User: Here are two sequences, a target and an antibody Fv.

Target, an HTH araC/xylS-type domain-containing protein from Eubacteriales: MENVLLLRDNASGRKYSDILLKAKSYITENYMQEDMSLNRLASHVNMSPSYFSSVFSQESGMTFVEYLTEVRMDKAKELLMCSNQKTSEIGYQVGYKDSHYFNYIFKKTQKCSPKEYRLRGKKVPEINLLQKISNI

Starting Fv: VH: QVQLQQSGAELMKPGASVKISCKATGYSFRGSYMEWVKQRPGHGLEWIGEIYPGKGETNYNEKFKGKATFTADTSSNTAYMQLSSLTSEDSAVYYCAREDPYDLGLIDYWGQGTSVTVSS VL: DIKMTQSPSSMYASLGERVTITCKASQDISTALSWFQQKPGKSPKTLIYRASKLADGVPSRFSGSGSGQDYSLTISSLEYEDMGIYYCLQMFSSPYTFGSGTKLEIK

Co-folded model of the target and the binder:
Amino acid sequence: MENVLLLRDNASGRKYSDILLKAKSYITENYMQEDMSLNRLASHVNMSPSYFSSVFSQESGMTFVEYLTEVRMDKAKELLMCSNQKTSEIGYQVGYKDSHYFNYIFKKTQKCSPKEYRLRGKKVPEINLLQKISNI
Amino acid sequence: QVQLQQSGAELMKPGASVKISCKATGYSFRGSYMEWVKQRPGHGLEWIGEIYPGKGETNYNEKFKGKATFTADTSSNTAYMQLSSLTSEDSAVYYCAREDPYDLGLIDYWGQGTSVTVSS
Amino acid sequence: DIKMTQSPSSMYASLGERVTITCKASQDISTALSWFQQKPGKSPKTLIYRASKLADGVPSRFSGSGSGQDYSLTISSLEYEDMGIYYCLQMFSSPYTFGSGTKLEIK
């Protein structure tokens, strides 16, 4: 009986499996590479892509693409706040070859342009940090 | 392999509400934006809005706020659009369409369309 | 809202002719433009996205170009199956907006 639920129900409860931790670590180390893919990650953890995709979604609550995008966008927001780099350079640094595509995905997921994000963040950096902490 | 199957044609009276379904198969429904598009004869295509099923996040064309409501059921891989307070201007074909999660900006699959006719 | 001005509204062309359809945006849309074909009684079909990328399964006689505010779709050699209505769509800024369409007929 193939059992993703069994992995989730191990003795320590619904905590992440060793496979999920290994996968997230690999993403953290490689998110900036444009060819980062489900196939690459599945190979890294010695699983088929379809089985790995199922396990990742069940254990993390999001798809691989969704998680990778969040990691890249979190890093992009950090770079927008902490540097004066051009948005094209930031897009490249976080794994996007095409600066127009980076601008599109940032606007779609973050609900404002990278330029707008940088401008807003420079106005209230300490308040943003406090809000993040208070949201538990 | 990806397929978007919409619910059948609807004949409705003014003032009623209708709920159109779009069942997705062959891909990760929760991880892909779903677009809703209206087509009236003589008016071309209009973007109504989108939903991201995994988070329930919606983005509406302001023109359709109060008219259209999007929901998604990730257990059945089905997106819904409800149209309220129907008038003759709501008579149209409505499409759902998927944005490719690996290449945002690409709308790669469309549903077959749902015809809504308001009044006889 | 970004207005998409599509031209021509309709046209006739001969088999084998080169056909060009244009869309002008009311502001710079940074290549966030798609082209769709719709045949009578059918759903739209994506031809081009991000101004110049060919969607899977679309014949290579279709191509897209443009930047800033000005975009075009070209059919290098018209075939009977290319009859239909063509639409552009900007996905740069919400609300996403379509052009008014170009009806392409073969004489």

Where do they meet?

Expert: The site is mostly helical, taking in target V65, E66, E70 and the stretch from H100 to K108. Heavy-chain E35, E50 and E99 surround target K108, and heavy-chain L104 rests against target Y101, Y104 and I105. The light chain reaches target D98, H100, Y101, Y104 and K107. Numbering is sequential along each chain, not by an antibody scheme. All structures and outcomes here are computed rather than measured.

User: Each round is compared with the incumbent, the best design so far. Is binding gained or reduced with light-chain F92->W plus Y96->W?

Expert: Gained, by prediction, and both substitutions carry forward. In CDR-L3, W92 keeps the backbone hydrogen bond to target K107 and adds packing against N103 and K107, plausibly through its larger ring. W96 only grazes target K108, while light-chain A32 gains contact with target Y104. This round alone cannot divide the credit.

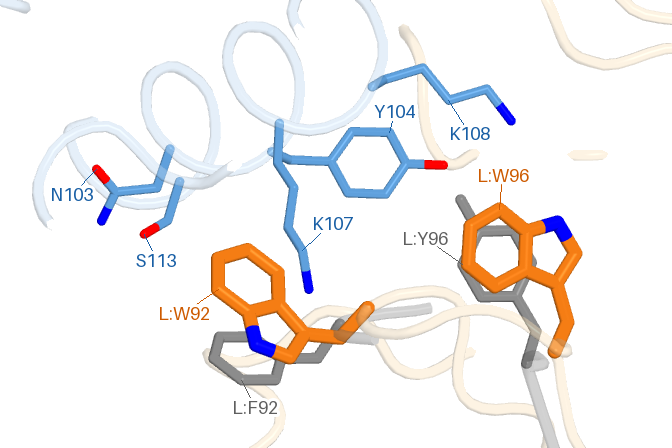
Light-chain F92->W and Y96->W near target N103, Y104, K107, K108 and S113, with old side chains gray, new ones orange and target residues blue. These views use one predicted model apiece and draw its polar contacts as dashes; a bond that most other predictions lack is treated as absent in the text.

User: Is heavy-chain L106->N tolerated without loss of affinity?

Expert: Yes, and predicted affinity even improves, so N106 stays. Neither residue at this CDR-H3 position touches the target consistently, so contacts don't explain the gain.

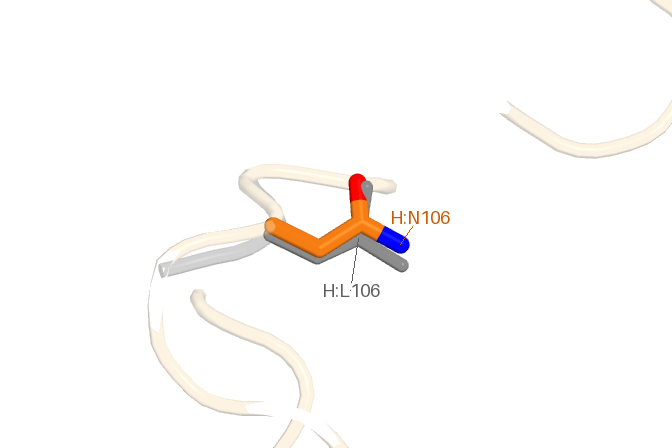
Heavy-chain L106->N, with no target residue near enough to draw.

User: Predict the consequence of light-chain M91->L for target engagement.

Expert: Probably weaker engagement, so M91 remains. In CDR-L3, leucine sits against target Y104, which methionine only brushes at this stage. That added contact doesn't account for the loss, though a branched side chain may fit less comfortably than a flexible one.

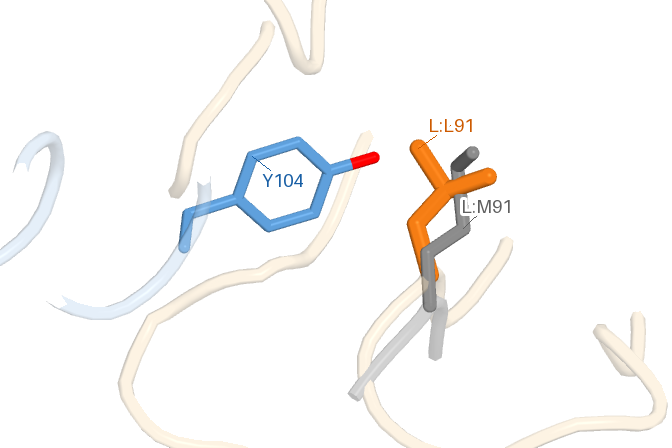
Light-chain M91->L beside target Y104.

User: Is the light-chain W92->F variant predicted to bind more strongly?

Expert: No, it is predicted to bind more weakly, and W92 stays. Phenylalanine keeps the backbone hydrogen bond to target K107 but gives up the packing against N103 and K107. Some contacts form elsewhere, while those from light-chain A32 to target Y104 and heavy-chain K55 to target E66 disappear. With W96 still present, this isolates a benefit from W92, probably its broader surface.

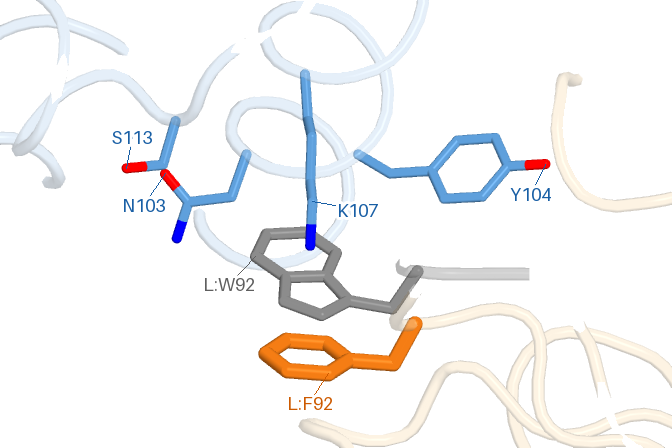
Light-chain W92->F among target N103, Y104, K107 and S113.

User: Does light-chain S30->D leave binding unchanged?

Expert: No, computed binding goes up, and D30 joins the incumbent. Serine in CDR-L1 makes only glancing contact with target H100 and N103, whereas aspartate hydrogen-bonds to both. Its carboxylate reaches farther and is a good acceptor, which likely suits these polar partners.

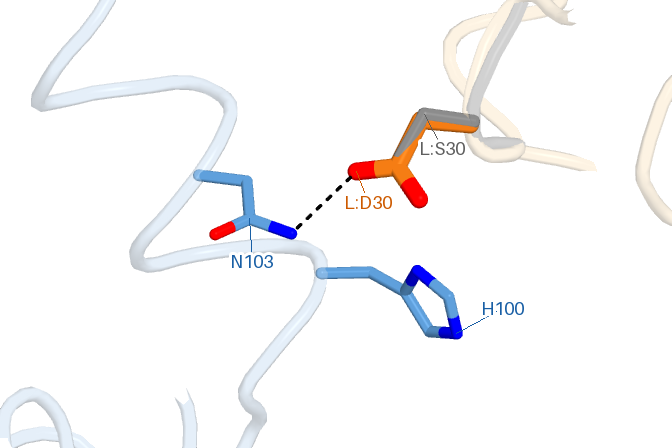
Light-chain S30->D beside target H100 and N103.

User: Is binding gained or reduced with light-chain D30->V plus K53->H?

Expert: Reduced in the model, so neither is kept. Valine's side chain cannot hydrogen-bond, and both bonds to target H100 and N103 vanish. In CDR-L2, position 53 only skims target D98 with either residue. The lost bonds are the likelier cause, though the substitutions aren't separated.

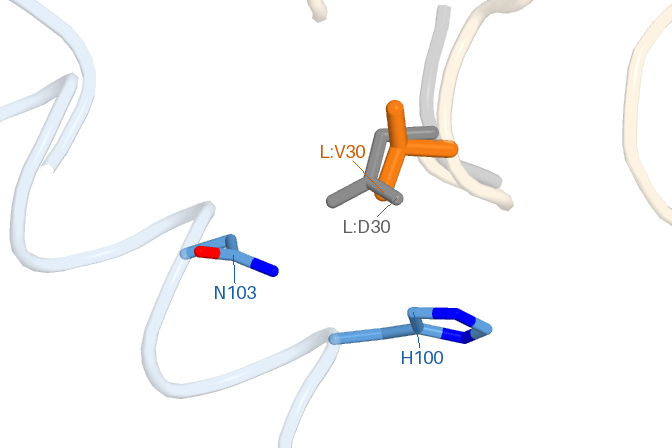
Light-chain D30->V beside target H100 and N103.

User: Is heavy-chain D103->F with light-chain D30->T tolerated without loss of affinity?

Expert: No, predicted affinity falls sharply, and the incumbent stands. The variant has no reliable docked arrangement, so its contacts can't be read. It removes the aspartate bonded to target H100 and N103, and puts a bulky ring in place of a CDR-H3 charge at the edge of target Y101. Either could matter.

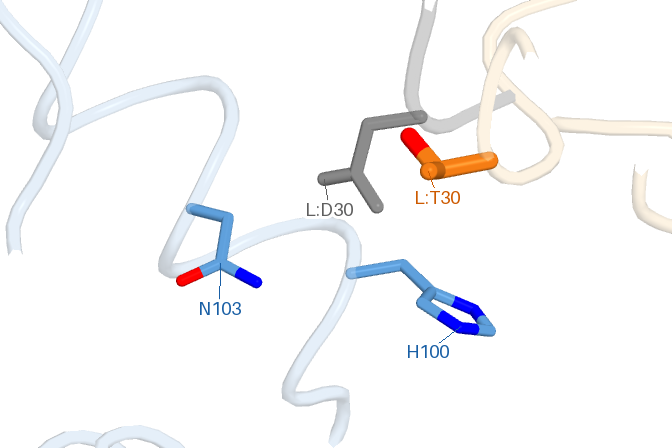
Light-chain D30->T beside target H100 and N103.

User: What does heavy-chain E50->R do to target engagement?

Expert: Engagement is predicted to be far weaker, so E50 stays. This CDR-H2 glutamate forms a salt bridge with target K108, and arginine puts a positive charge beside that lysine instead. Repulsion probably explains why the antibody shifts. Heavy-chain E35, K55 and R30 also lose their links to target K108, E70 and the G61 backbone, respectively.

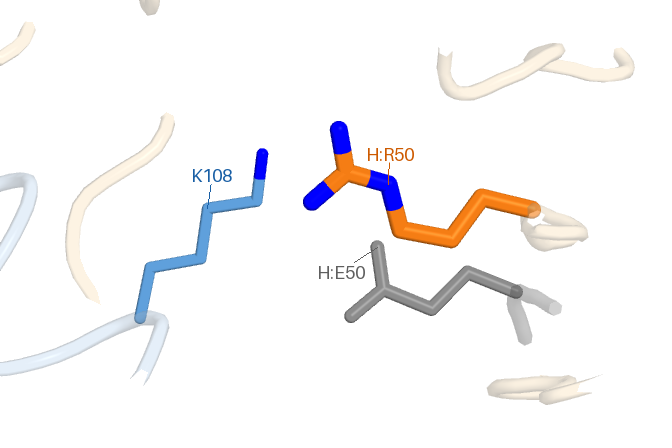
Heavy-chain E50->R beside target K108.

User: Is the heavy-chain Y33->E variant predicted to bind more strongly?

Expert: No, modelled binding is weaker, and Y33 remains. The CDR-H1 tyrosine lies against target K108. Glutamate makes a salt bridge there instead, but heavy-chain E35 loses its own, and the heavy-chain R30 and K55 links to target G61 and E70 break. Another acid may crowd an already acidic pocket while removing useful packing.

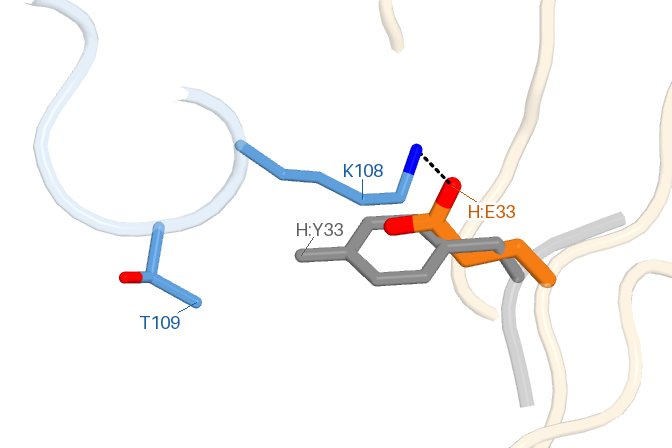
Heavy-chain Y33->E near target K108 and T109.

User: Does heavy-chain Y33->W plus L104->P leave binding unchanged?

Expert: No, predicted binding goes down, and both are dropped. Tryptophan still lies against target K108. Proline in CDR-H3 still meets target Y101, Y104 and I105, but the backbone hydrogen bond to Y101 is gone, consistent with proline's missing amide hydrogen. Heavy-chain R30 and E35 and light-chain A32 lose contacts too. Either substitution could be responsible.

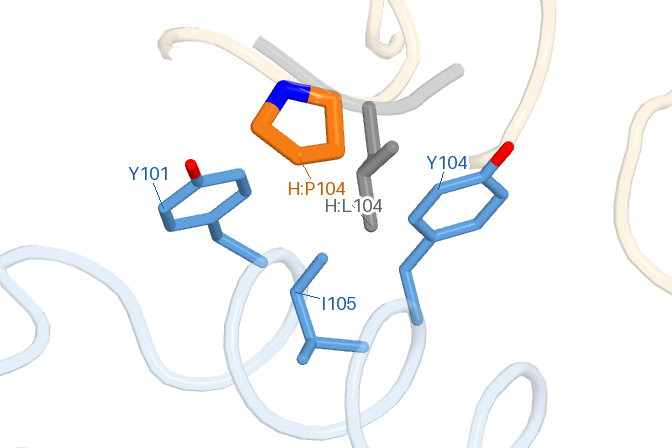
Heavy-chain L104->P against target Y101, Y104 and I105.

User: Is binding gained or reduced with heavy-chain G31->N plus light-chain R50->I?

Expert: Greatly reduced, by prediction, so the incumbent holds. In CDR-H1, N31 gains a hydrogen bond and packing with target E66, where glycine merely grazed T63. In CDR-L2, I50 touches target Y104 as well as arginine's partner, Y101. Other contacts form at Y101, but heavy-chain Y52 and L104 lose their packing against target E66 and Y101, and heavy-chain K55 loses its bridge to E70. The new contacts may displace better ones.

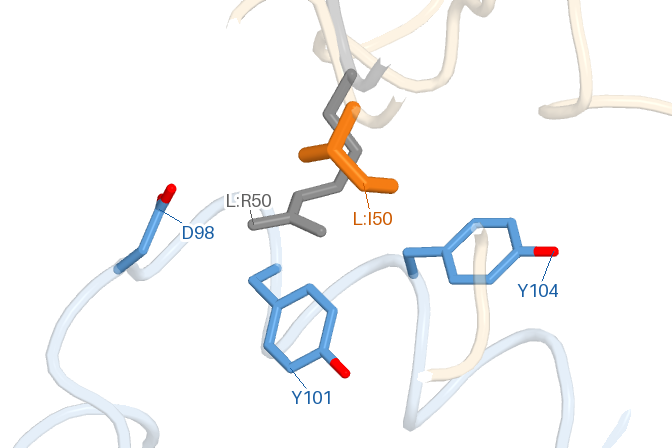
Light-chain R50->I near target D98, Y101 and Y104.

User: Is light-chain S93->Y tolerated without loss of affinity?

Expert: Yes, with predicted affinity about the same, so the incumbent keeps S93. Both residues hardly reach target K107, suggesting the ring has little to work with at this CDR-L3 position. Light-chain W92 gains contact with target Y104, without evident benefit.

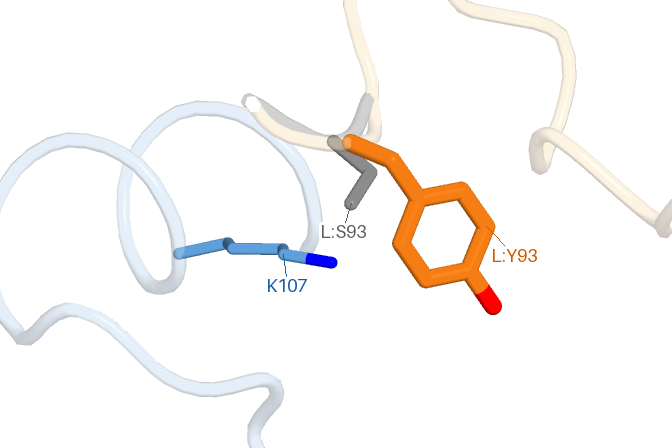
Light-chain S93->Y near target K107.

User: Predict the consequence of heavy-chain G105->W plus light-chain M91->V.

Expert: Probably much weaker engagement, and neither is adopted. No dependable binding orientation emerges. In the incumbent, G105 in CDR-H3 sits just beside target Y104, and M91 now rests against that ring. Tryptophan may not fit, or valine may be too short or branched, but the pair leaves this unresolved.

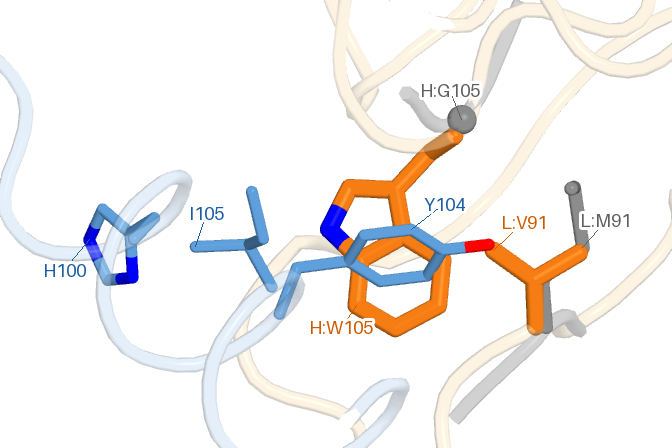
Heavy-chain G105->W and light-chain M91->V, laid onto the earlier design's pose, near target H100, Y104 and I105.

User: Is the variant with light-chain D30->T and T31->Q predicted to bind more strongly?

Expert: No, it is expected to bind more weakly, so both are discarded. Glutamine preserves position 31's contact with target H100, but T30 makes neither of aspartate's hydrogen bonds to H100 and N103. This again suggests that a small hydroxyl side chain is a poor stand-in, although Q31 may contribute.

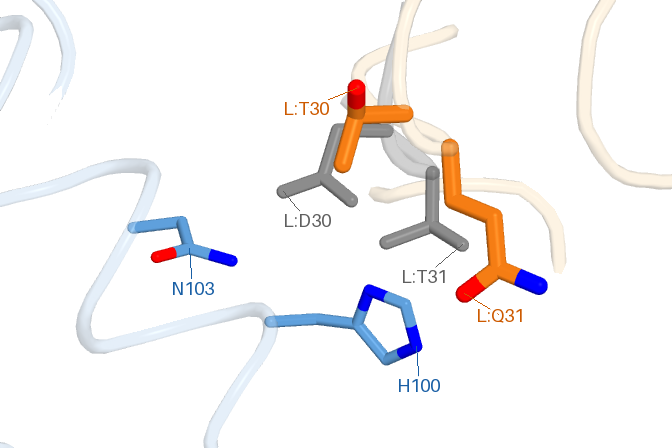
Light-chain D30->T and T31->Q beside target H100 and N103.

User: Does heavy-chain E50->L with light-chain D30->N leave binding unchanged?

Expert: No, computed binding goes down, and the incumbent stays. Leucine gives up the salt bridge to target K108, and light-chain M91 loses its packing with target Y104. Asparagine still hydrogen-bonds to target N103 and the H100 backbone. The missing salt bridge is the more obvious suspect, but N30 isn't tested alone.

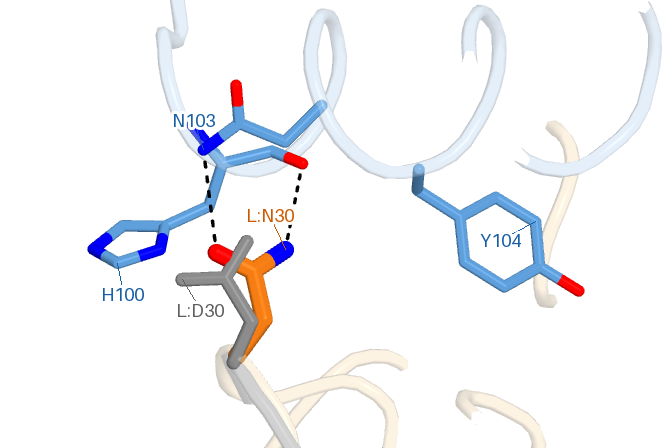
Light-chain D30->N near target H100, N103 and Y104.

User: Which design comes out best, and what does this target want from a binder?

Expert: The best carries heavy-chain L106->N and light-chain S30->D, F92->W and Y96->W. It is predicted to bind far better than the start, with a confidently modelled interface.

Final Fv: VH: QVQLQQSGAELMKPGASVKISCKATGYSFRGSYMEWVKQRPGHGLEWIGEIYPGKGETNYNEKFKGKATFTADTSSNTAYMQLSSLTSEDSAVYYCAREDPYDLGNIDYWGQGTSVTVSS VL: DIKMTQSPSSMYASLGERVTITCKASQDIDTALSWFQQKPGKSPKTLIYRASKLADGVPSRFSGSGSGQDYSLTISSLEYEDMGIYYCLQMWSSPWTFGSGTKLEIK

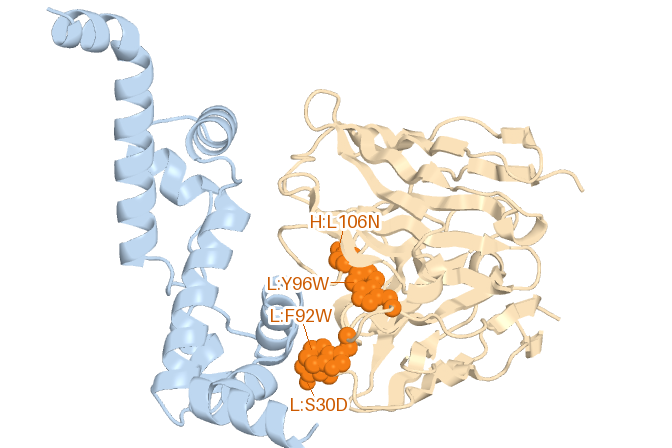
The whole final complex, with the target pale blue, the binder pale orange and side chains that differ from the start as orange spheres.

The predictions favor surrounding target K108 with acids at heavy-chain 35, 50 and 99, plus tyrosine at 33. Target Y101, Y104 and I105 suit nonpolar packing from heavy-chain L104, with light-chain M91 and A32 also meeting Y104. Target H100 and N103 favor aspartate's hydrogen bonds at light-chain 30, and N103 and K107 favor a broad tryptophan at light-chain 92. Heavy-chain Y52 and K55 complement target E66 and E70. Heavy-chain N106 helps for unexplained reasons, while light-chain W96's own contribution is unknown.

The predictions disfavor a positive charge at heavy-chain 50, an extra acid at heavy-chain 33 and leucine at light-chain 91. Less certainly, since they appear only in pairs, they disfavor proline at heavy-chain 104, bulky rings at heavy-chain 103 or 105, and valine or threonine at light-chain 30.